# Shaping a minibinder against a Niabella DUF1801 protein

The target is a DUF1801 domain-containing protein from Niabella, and the sequence used may be just one domain of it.

Target sequence: MNTPTIEHFLASYSIPVQQHAALLRQVILRQLPGISEQLDLPAKMIAYSYGPGYAGLVCVLLPSKKGLKLGFNKGPEIPDPEGLLQGTAKTTRYVVIDNQDQITSPGIAKLLAAALEQYKKRRAHLKQS

Starting binder, 63 residues: MSEEVKELIKEFKDEVYELLKREDLTDEAKSIAIRFIIAVDIMDDEDLEEVLKSMIKQLKKLN

A model of the two together, with the target as the first chain:
């Protein structure tokens, strides 16, 4: 069975969602060097992780007919002085993506960099244990 | 939220709980459940029914 490409998966969503997702994928891959990008068809999202375990999961892109969300694993740990993160779940936080300027702004890039630093701290702690 | 979706959420959580309790699973298998939790946490209610059915099906294959 052939797994669709990420582009093929995104093609079923609106043109603005496709455009925002394409741009945000570029930002994510630049800000999270070497991260693995995986399509998760059952969850209808794109997952970004370092390594195969759940400890390396940093963020996800979740498209819908209403738009696009950038979700963060272990979101409460991420410093967010600009207040970009939403959500009340135990471990998940997210940003709603409304426009292209938001994606290219420093706010999203800084948030991704902060998420990377939290992952590095977790990784360093696990190696010393 | 409909009663059908509420029952799917309960079934989903049961499958996740059973999968995460298993000591014989790889980190990769457990990461699937964690990704699914994130999806359910952020997804709009009207999208939940279809996606929950898909995720439950995948989780049952792993269990």
């Amino acid at each position: 069975m052939n797994t669709p490409t990420i582009e093929h998966f995104l093609a079923s969503y609106s043109i603005p969602v496709q455009q925002h997702a394409a741009l945000l994928r570029q930002v994510i891959l630049r800000q999270l060097p070497g991260i693995s990008e995986q399509l998760d068809l059952p969850a209808k999202m794109i997952a970004y992780s370092y390594g195969p375990g759940y400890a390396g999961l940093v963020c996800v892109l979740l498209p819908s007919k209403k738009g696009l969300k950038l979700g963060f694993n272990k979101g409460p740990e991420i410093p967010d002085p600009e207040g970009l993160l939403q959500g009340t779940a135990k471990t998940t936080r997210y940003v709603v993506i409304d426009n292209q300027d938001q994606i290219t702004s420093p706010g999203i890039a800084k948030l991704l960099a902060a998420a990377l630093e939290q992952y590095k701290k977790r990784r360093a702690h696990l190696k010393q244990s | 939220m409909s009663e059908e979706v509420k029952e799917l959420i309960k079934e989903f959580k049961d499958e996740v709980y059973e999968l995460l309790k298993r000591e014989d699973l790889t980190d990769e298998a457990k990461s699937i459940a964690i990704r699914f939790i994130i999806a359910v946490d952020i997804m709009d209610d009207e999208d939940l029914e279809e996606v929950l059915k898909s995720m439950i099906k995948q989780l049952k294959k792993l269990n």

The site centered on the target's strand residues M45, V60 and L62, bordered by the P52–L57 stretch, a helical turn at P42 and A43, and lysines K44, K66 and K69. The binder met it with its second and third helices and the loop between them.

All structures and outcomes here were computed, and none was verified by experiment. Mutations always refer to the binder. Each mutant was built on, and compared with, the best design so far, called the current lead.

## Across the strands and their borders

With A39T+E46R+D47E, predicted binding came out about equal to that of the current lead, the starting design. The binder's A39 had rested on target M45, whereas threonine reached L62 and hydrogen-bonded to the A43 backbone. E47 gained target S64 and K65, but R46 gave up the salt bridge to target K66. Gains and losses may have cancelled, and the lead was kept.

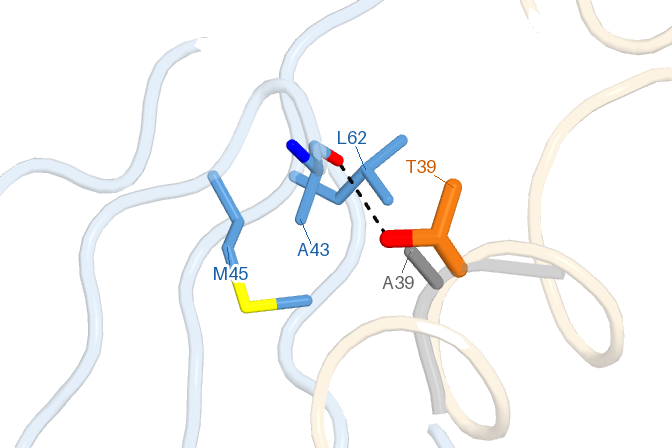
A39T near target A43, M45 and L62, with the old side chain gray, the new one orange and target residues blue. Each close-up shows one of several predicted models, with close polar atoms joined by dashes; a bond that most other predictions lack is treated as absent in the text.

For S31F+V51F+Q58W, modelled binding worsened sharply. The binder's small S31 had hydrogen-bonded to the backbone of target P52, which phenylalanine could not do as it spread over G53, Y54 and L57. F51 lost target K44, and W58 found no stable partner. The binder's I38 also left target V60 and N73, suggesting that the added bulk unseated helix 2.

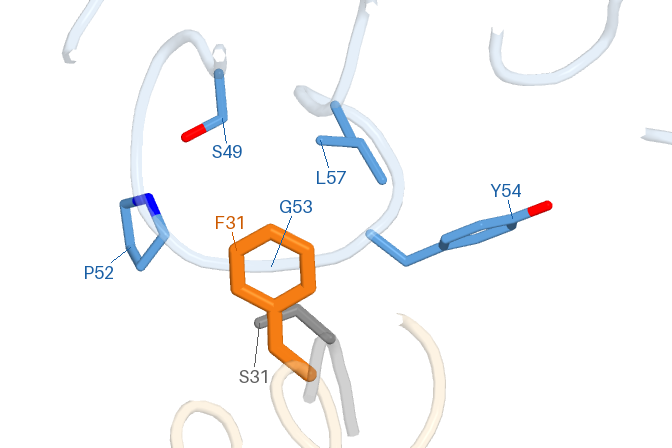
S31F beside target P52, G53, Y54 and L57.

Computationally, the binder carrying D27W+I38H+M43Y bound far less favorably than the current lead. W27 settled on target P52, and Y43 reached L62 and the K44 backbone. H38, however, lost isoleucine's contact with target V60, and the binder's R35 slipped off M45 and L57. A polar ring may have suited this greasy patch poorly, although the three mutations could not be separated.

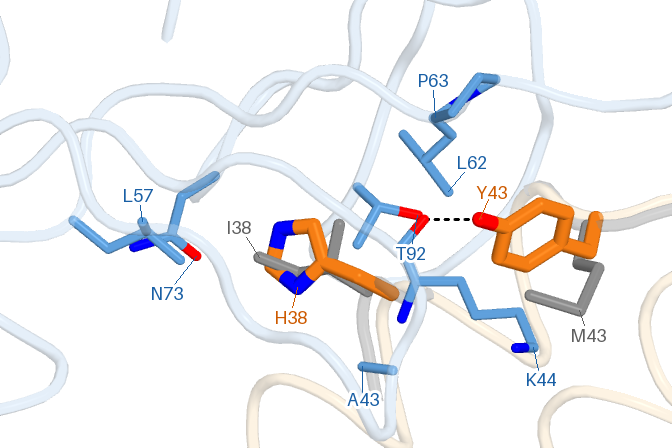
I38H and M43Y among target K44, L57, L62, N73 and T92.

I38Y alone was expected to finish far behind the current lead. Isoleucine had fitted against target L57, V60 and N73, but with tyrosine no reliable binding arrangement emerged. The space probably could not hold a large, rigid ring.

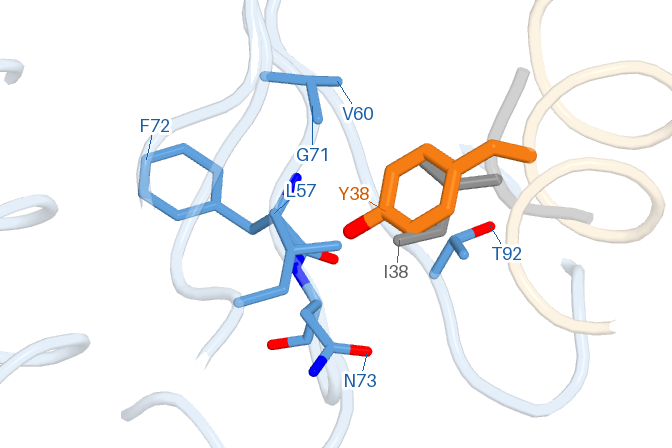
I38Y with target L57, V60, N73 and T92.

## The first helix and the K66 edge

Set against the current lead, the E3R mutant ranked about equally for predicted binding. Neither side chain at this helix 1 position made lasting contact with the target, which plausibly explained why reversing the charge mattered so little. It was not retained.

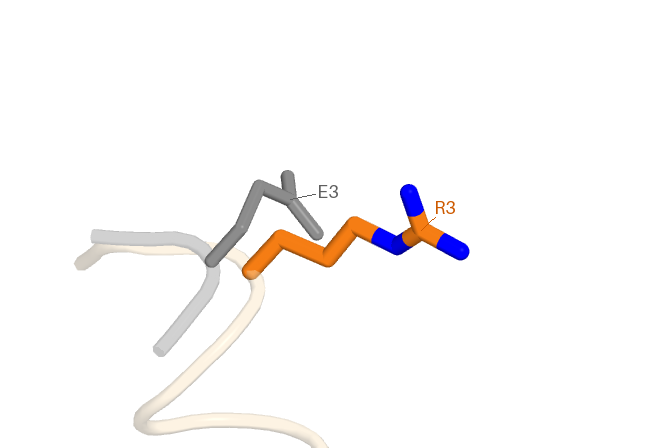
E3R, with no target residue near enough to be drawn.

With E46M in the binder, engagement of the target was predicted to be impaired. The helix 3 glutamate had paired with target K66, and methionine made no stable contact. The lost salt bridge was a likely cost, though not an inevitable one, since E46R had been tolerated alongside two other mutations.

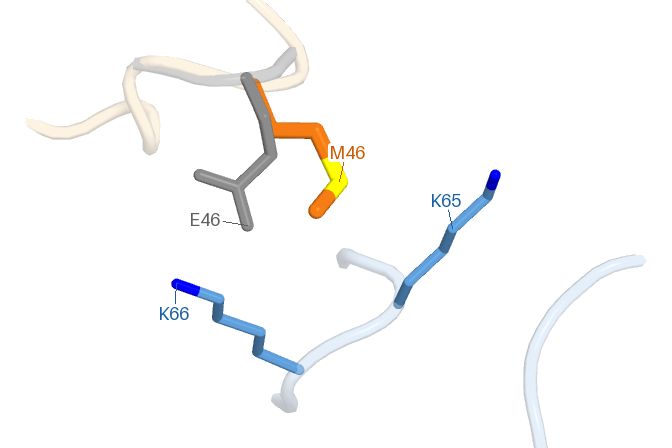
E46M near target K65 and K66.

## Helix 2 and its flanks

With I34A, binding came out stronger in the model than for the current lead. Alanine still touched target Y54, as isoleucine had. Around it, the binder's D27 gained target P52, its K30 gained G53, and its S31 left Y54 and moved its hydrogen bond to the G53 backbone. Trimming the side chain apparently let helix 2 settle against this loop. The mutant became the current lead.

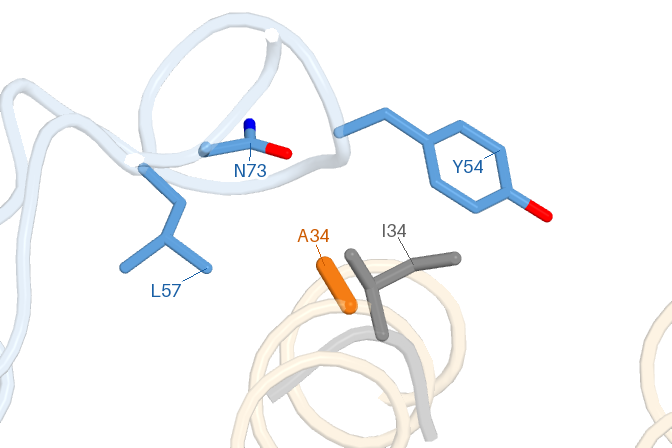
I34A facing target Y54, L57 and N73.

For D41H+M43I+E50K, predicted binding held about steady. H41 stayed on target A89 and T92 but lost aspartate's hydrogen bond to T92, and I43 only grazed L62. K50 replaced a salt bridge to target K44 with two neighboring positive charges. New hydrogen bonds from the binder's R35, D44 and S54 may have compensated. The lead did not change.

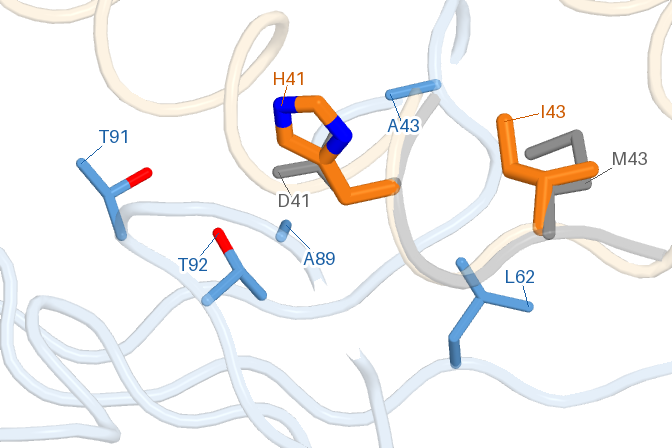
D41H and M43I near target L62, A89 and T92.

In the calculations, the binder carrying D27L+R35Y+I38W bound much less favorably than the current lead. No dependable complex emerged, so the new contacts could not be read. The binder's D27 had touched target P52 and G53, and its R35 had lain across M45, A47 and L57 while pairing with D40. Given the result for I38Y, the still larger W38 was a reasonable suspect.

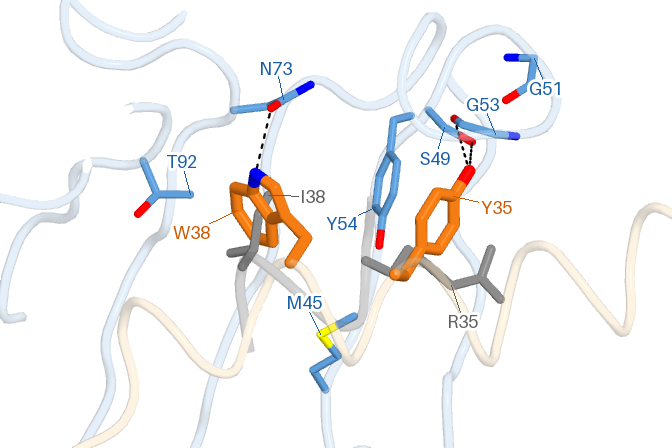
I38W and R35Y near target M45, Y54, N73 and T92.

D27S+I38N+I42D was also expected to fall far behind the current lead. S27 preserved the old contacts. N38 hydrogen-bonded to target N73 but left L57, while D42 kept the backbone hydrogen bond to target K69 but placed a charge against L62 and Y94. Polar groups shed water at a cost, and these probably recovered too little on surfaces that isoleucines had covered.

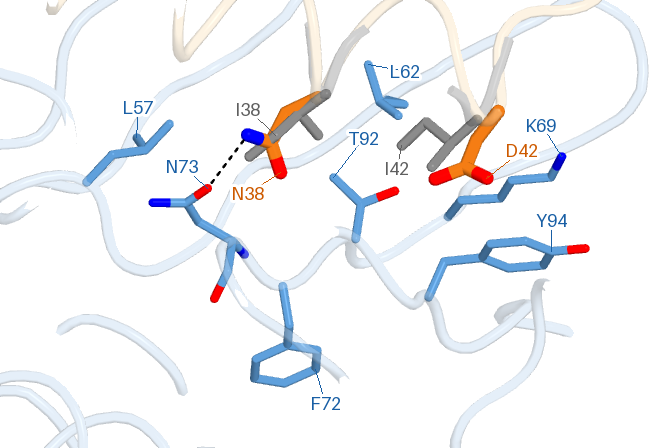
I38N and I42D among target L57, L62, K69, N73 and Y94.

## Around the P52–L57 stretch

Compared with the current lead, the S31Q mutant ranked lower for predicted binding. Serine had hydrogen-bonded to the backbone of target G53, and glutamine added bonds to S49 and the G51 backbone. Yet the binder's K30, A39 and V51 lost target G53, M45 and A43, respectively. The longer side chain seemed to win local bonds at the expense of the overall fit.

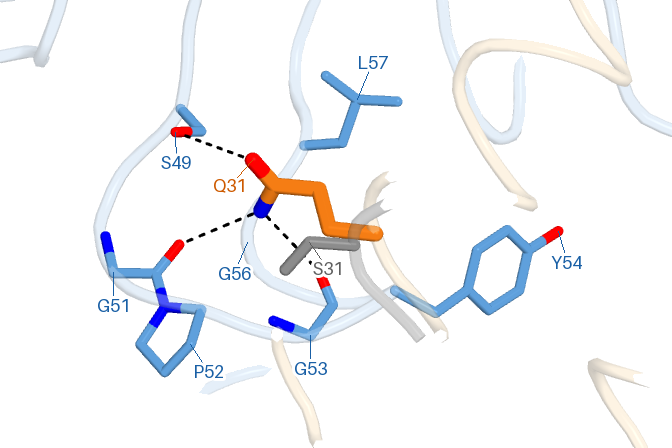
S31Q beside target S49, G51, G53 and L57.

With S31Y+I38V+D44E, engagement was predicted to weaken. Y31 traded the bond to the target's G53 backbone for bonds to Q38 and S49. V38 lost target L57, while E44 added a salt bridge to K66 to the one with K69. The binder's V51 and S54 left target A43 and P42, consistent with bulk at position 31 shifting the binder, though that mutation was not isolated.

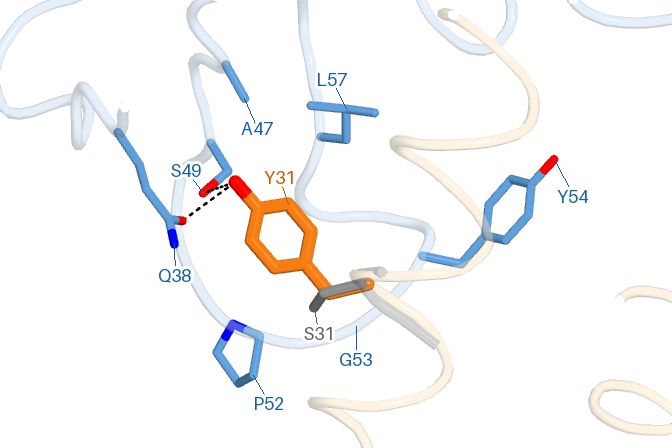
S31Y near target Q38, S49, G53 and L57.

## From the P42 turn to Y54

With K30E+F36Y+Q58V, computed binding came out stronger than for the current lead. E30 lay on target G53 and Y54, as lysine had, and Y36 kept A43 but left P42. V58 packed against target P42, which glutamine had only brushed, and the binder's I37 gained Y54. Valine on a proline ring was a sensible nonpolar match, but no single mutation could be credited. All three were carried into the new lead.

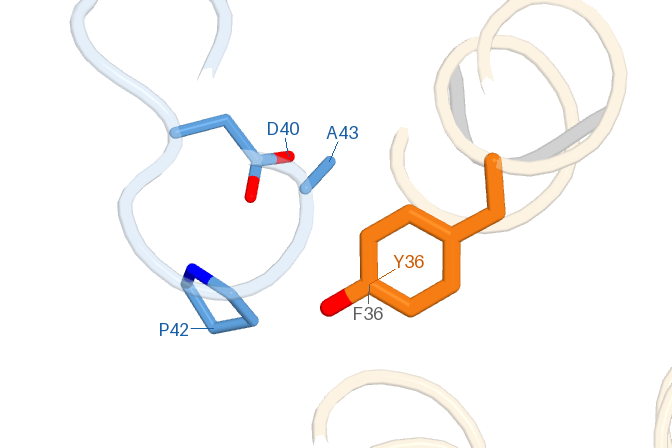
F36Y beside target D40, P42 and A43.

For A34D+R35L+V51Y, modelled binding worsened. D34 lost alanine's contact with target Y54, L35 still covered M45 and L57 but could not form the salt bridge to D40, and Y51 left A43. The binder's D27 and E30 also came off the P52–Y54 stretch. Both the new charge beside Y54 and the missing ion pair could have contributed.

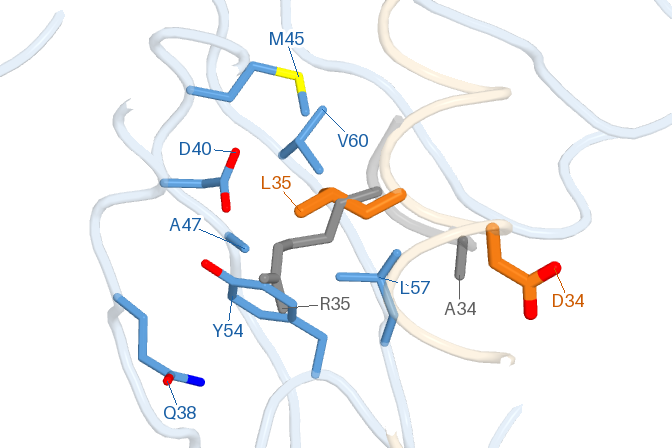
R35L and A34D near target D40, M45, Y54 and L57.

Computationally, the binder carrying E30F+R35K+I42V bound comparably to the current lead, which stayed in place. F30 kept target Y54 but not G53. K35 retained the salt bridge to target D40 and the packing on M45 and L57, and V42 kept isoleucine's contacts with L62, K69 and Y94. These two conservative swaps seemed to preserve the chemistry that mattered.

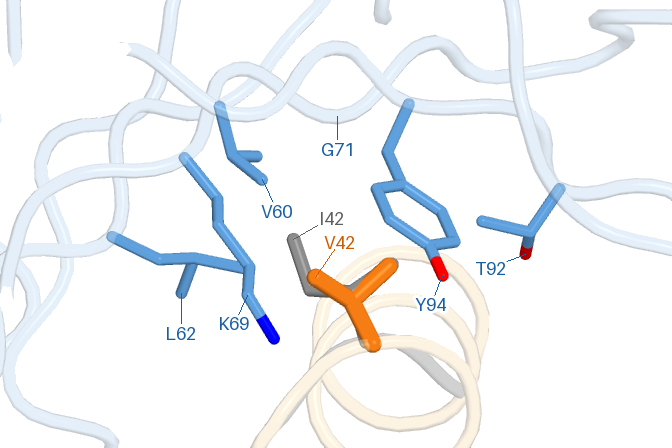
I42V among target L62, K69 and Y94.

## The central patch and helix 3

I38V+D44E+V58L was expected to finish level with the current lead and was not adopted. V38 held target V60 and N73 but lost L57 and T92, E44 bridged both K66 and K69, and L58 left P42. Because I38V+D44E was tolerated here, S31Y became the likelier cause of the earlier decline, although the backgrounds differed.

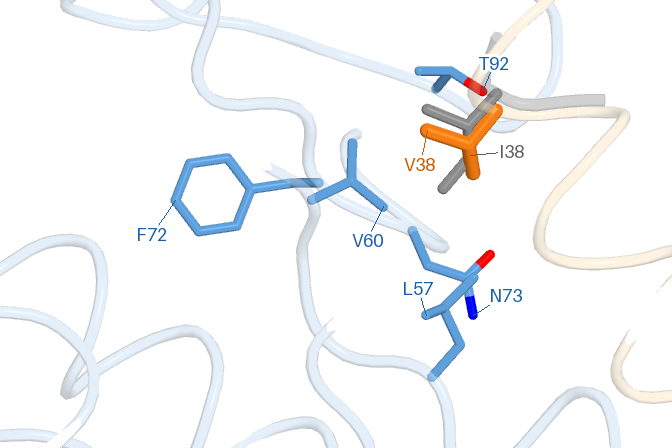
I38V facing target L57, V60, N73 and T92.

Set against the current lead, the S54A mutant ranked about equally for predicted binding, so serine stayed. Both side chains touched target P42 from helix 3, suggesting that the hydroxyl added little. The binder's E46 lost its salt bridge to target K66, and its E30 gained a hydrogen bond to the Y54 backbone.

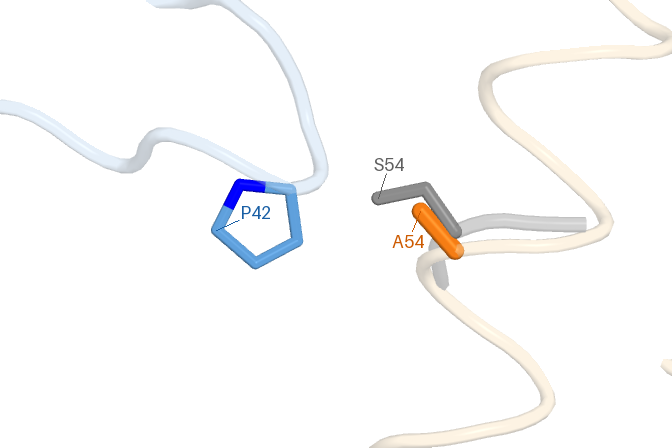
S54A beside target P42.

With E30A+R35F+E50L, engagement was predicted to be impaired. A30 barely reached target G53 and Y54. F35 covered arginine's old surface plus target Q38 but could not pair with D40, and L50 gave up the salt bridge to K44. Extra nonpolar contact apparently failed to repay these losses.

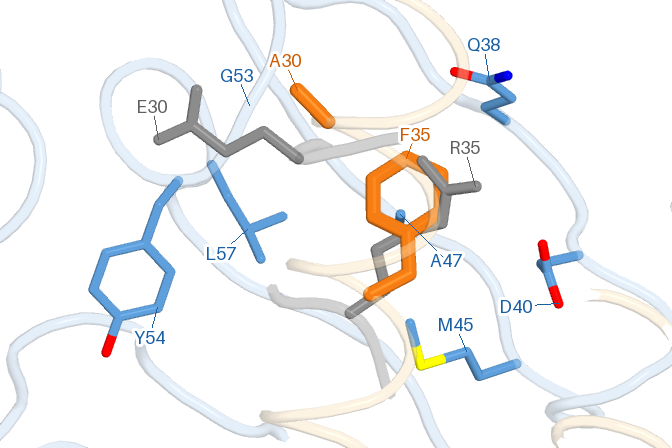
R35F and E30A near target D40, M45, G53, Y54 and L57.

## What the target wants from a binder

The best design carried K30E+I34A+F36Y+Q58V. Its predicted binding ranked far above that of the starting design, and its interface was modelled with confidence.

Final binder: MSEEVKELIKEFKDEVYELLKREDLTDEAESIAARYIIAVDIMDDEDLEEVLKSMIKVLKKLN

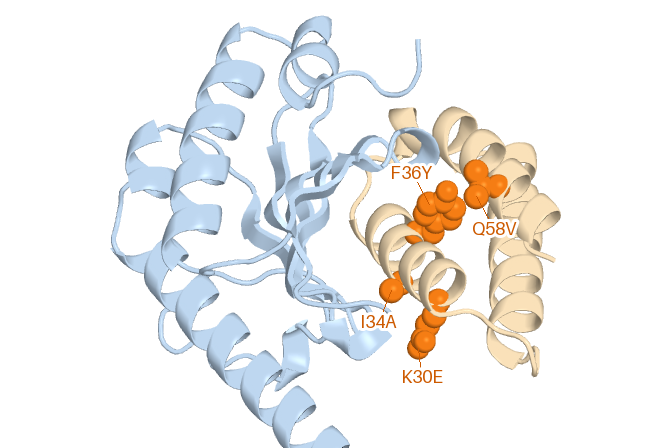
The whole final complex, with the target pale blue, the binder pale orange and side chains that differ from the start shown as orange spheres.

The predictions favored branched aliphatic residues at binder position 38, against target L57, V60 and N73, and at position 42, against L62, K69 and Y94. Isoleucine served at both, and valine was tolerated in combinations. Every mutant with a ring or polar group at either position fared far worse, although only I38Y was tried alone.

Near target G53 and Y54, the models preferred small residues: serine at binder position 31 and alanine at 34. Position 35 appeared to need arginine or lysine, whose long chain could cover target M45 and L57 while its charge paired with D40. Binder E30, Y36 and V58 were favored as a set.

At the rim, the binder's D44, E46 and E50 complemented target K69, K66 and K44, though these pairings looked more negotiable. Overall, the predictions argued against enlarging position 31, making 38 or 42 polar, putting a ring at 38, or removing the positive charge at 35, even when the replacement offered new contacts.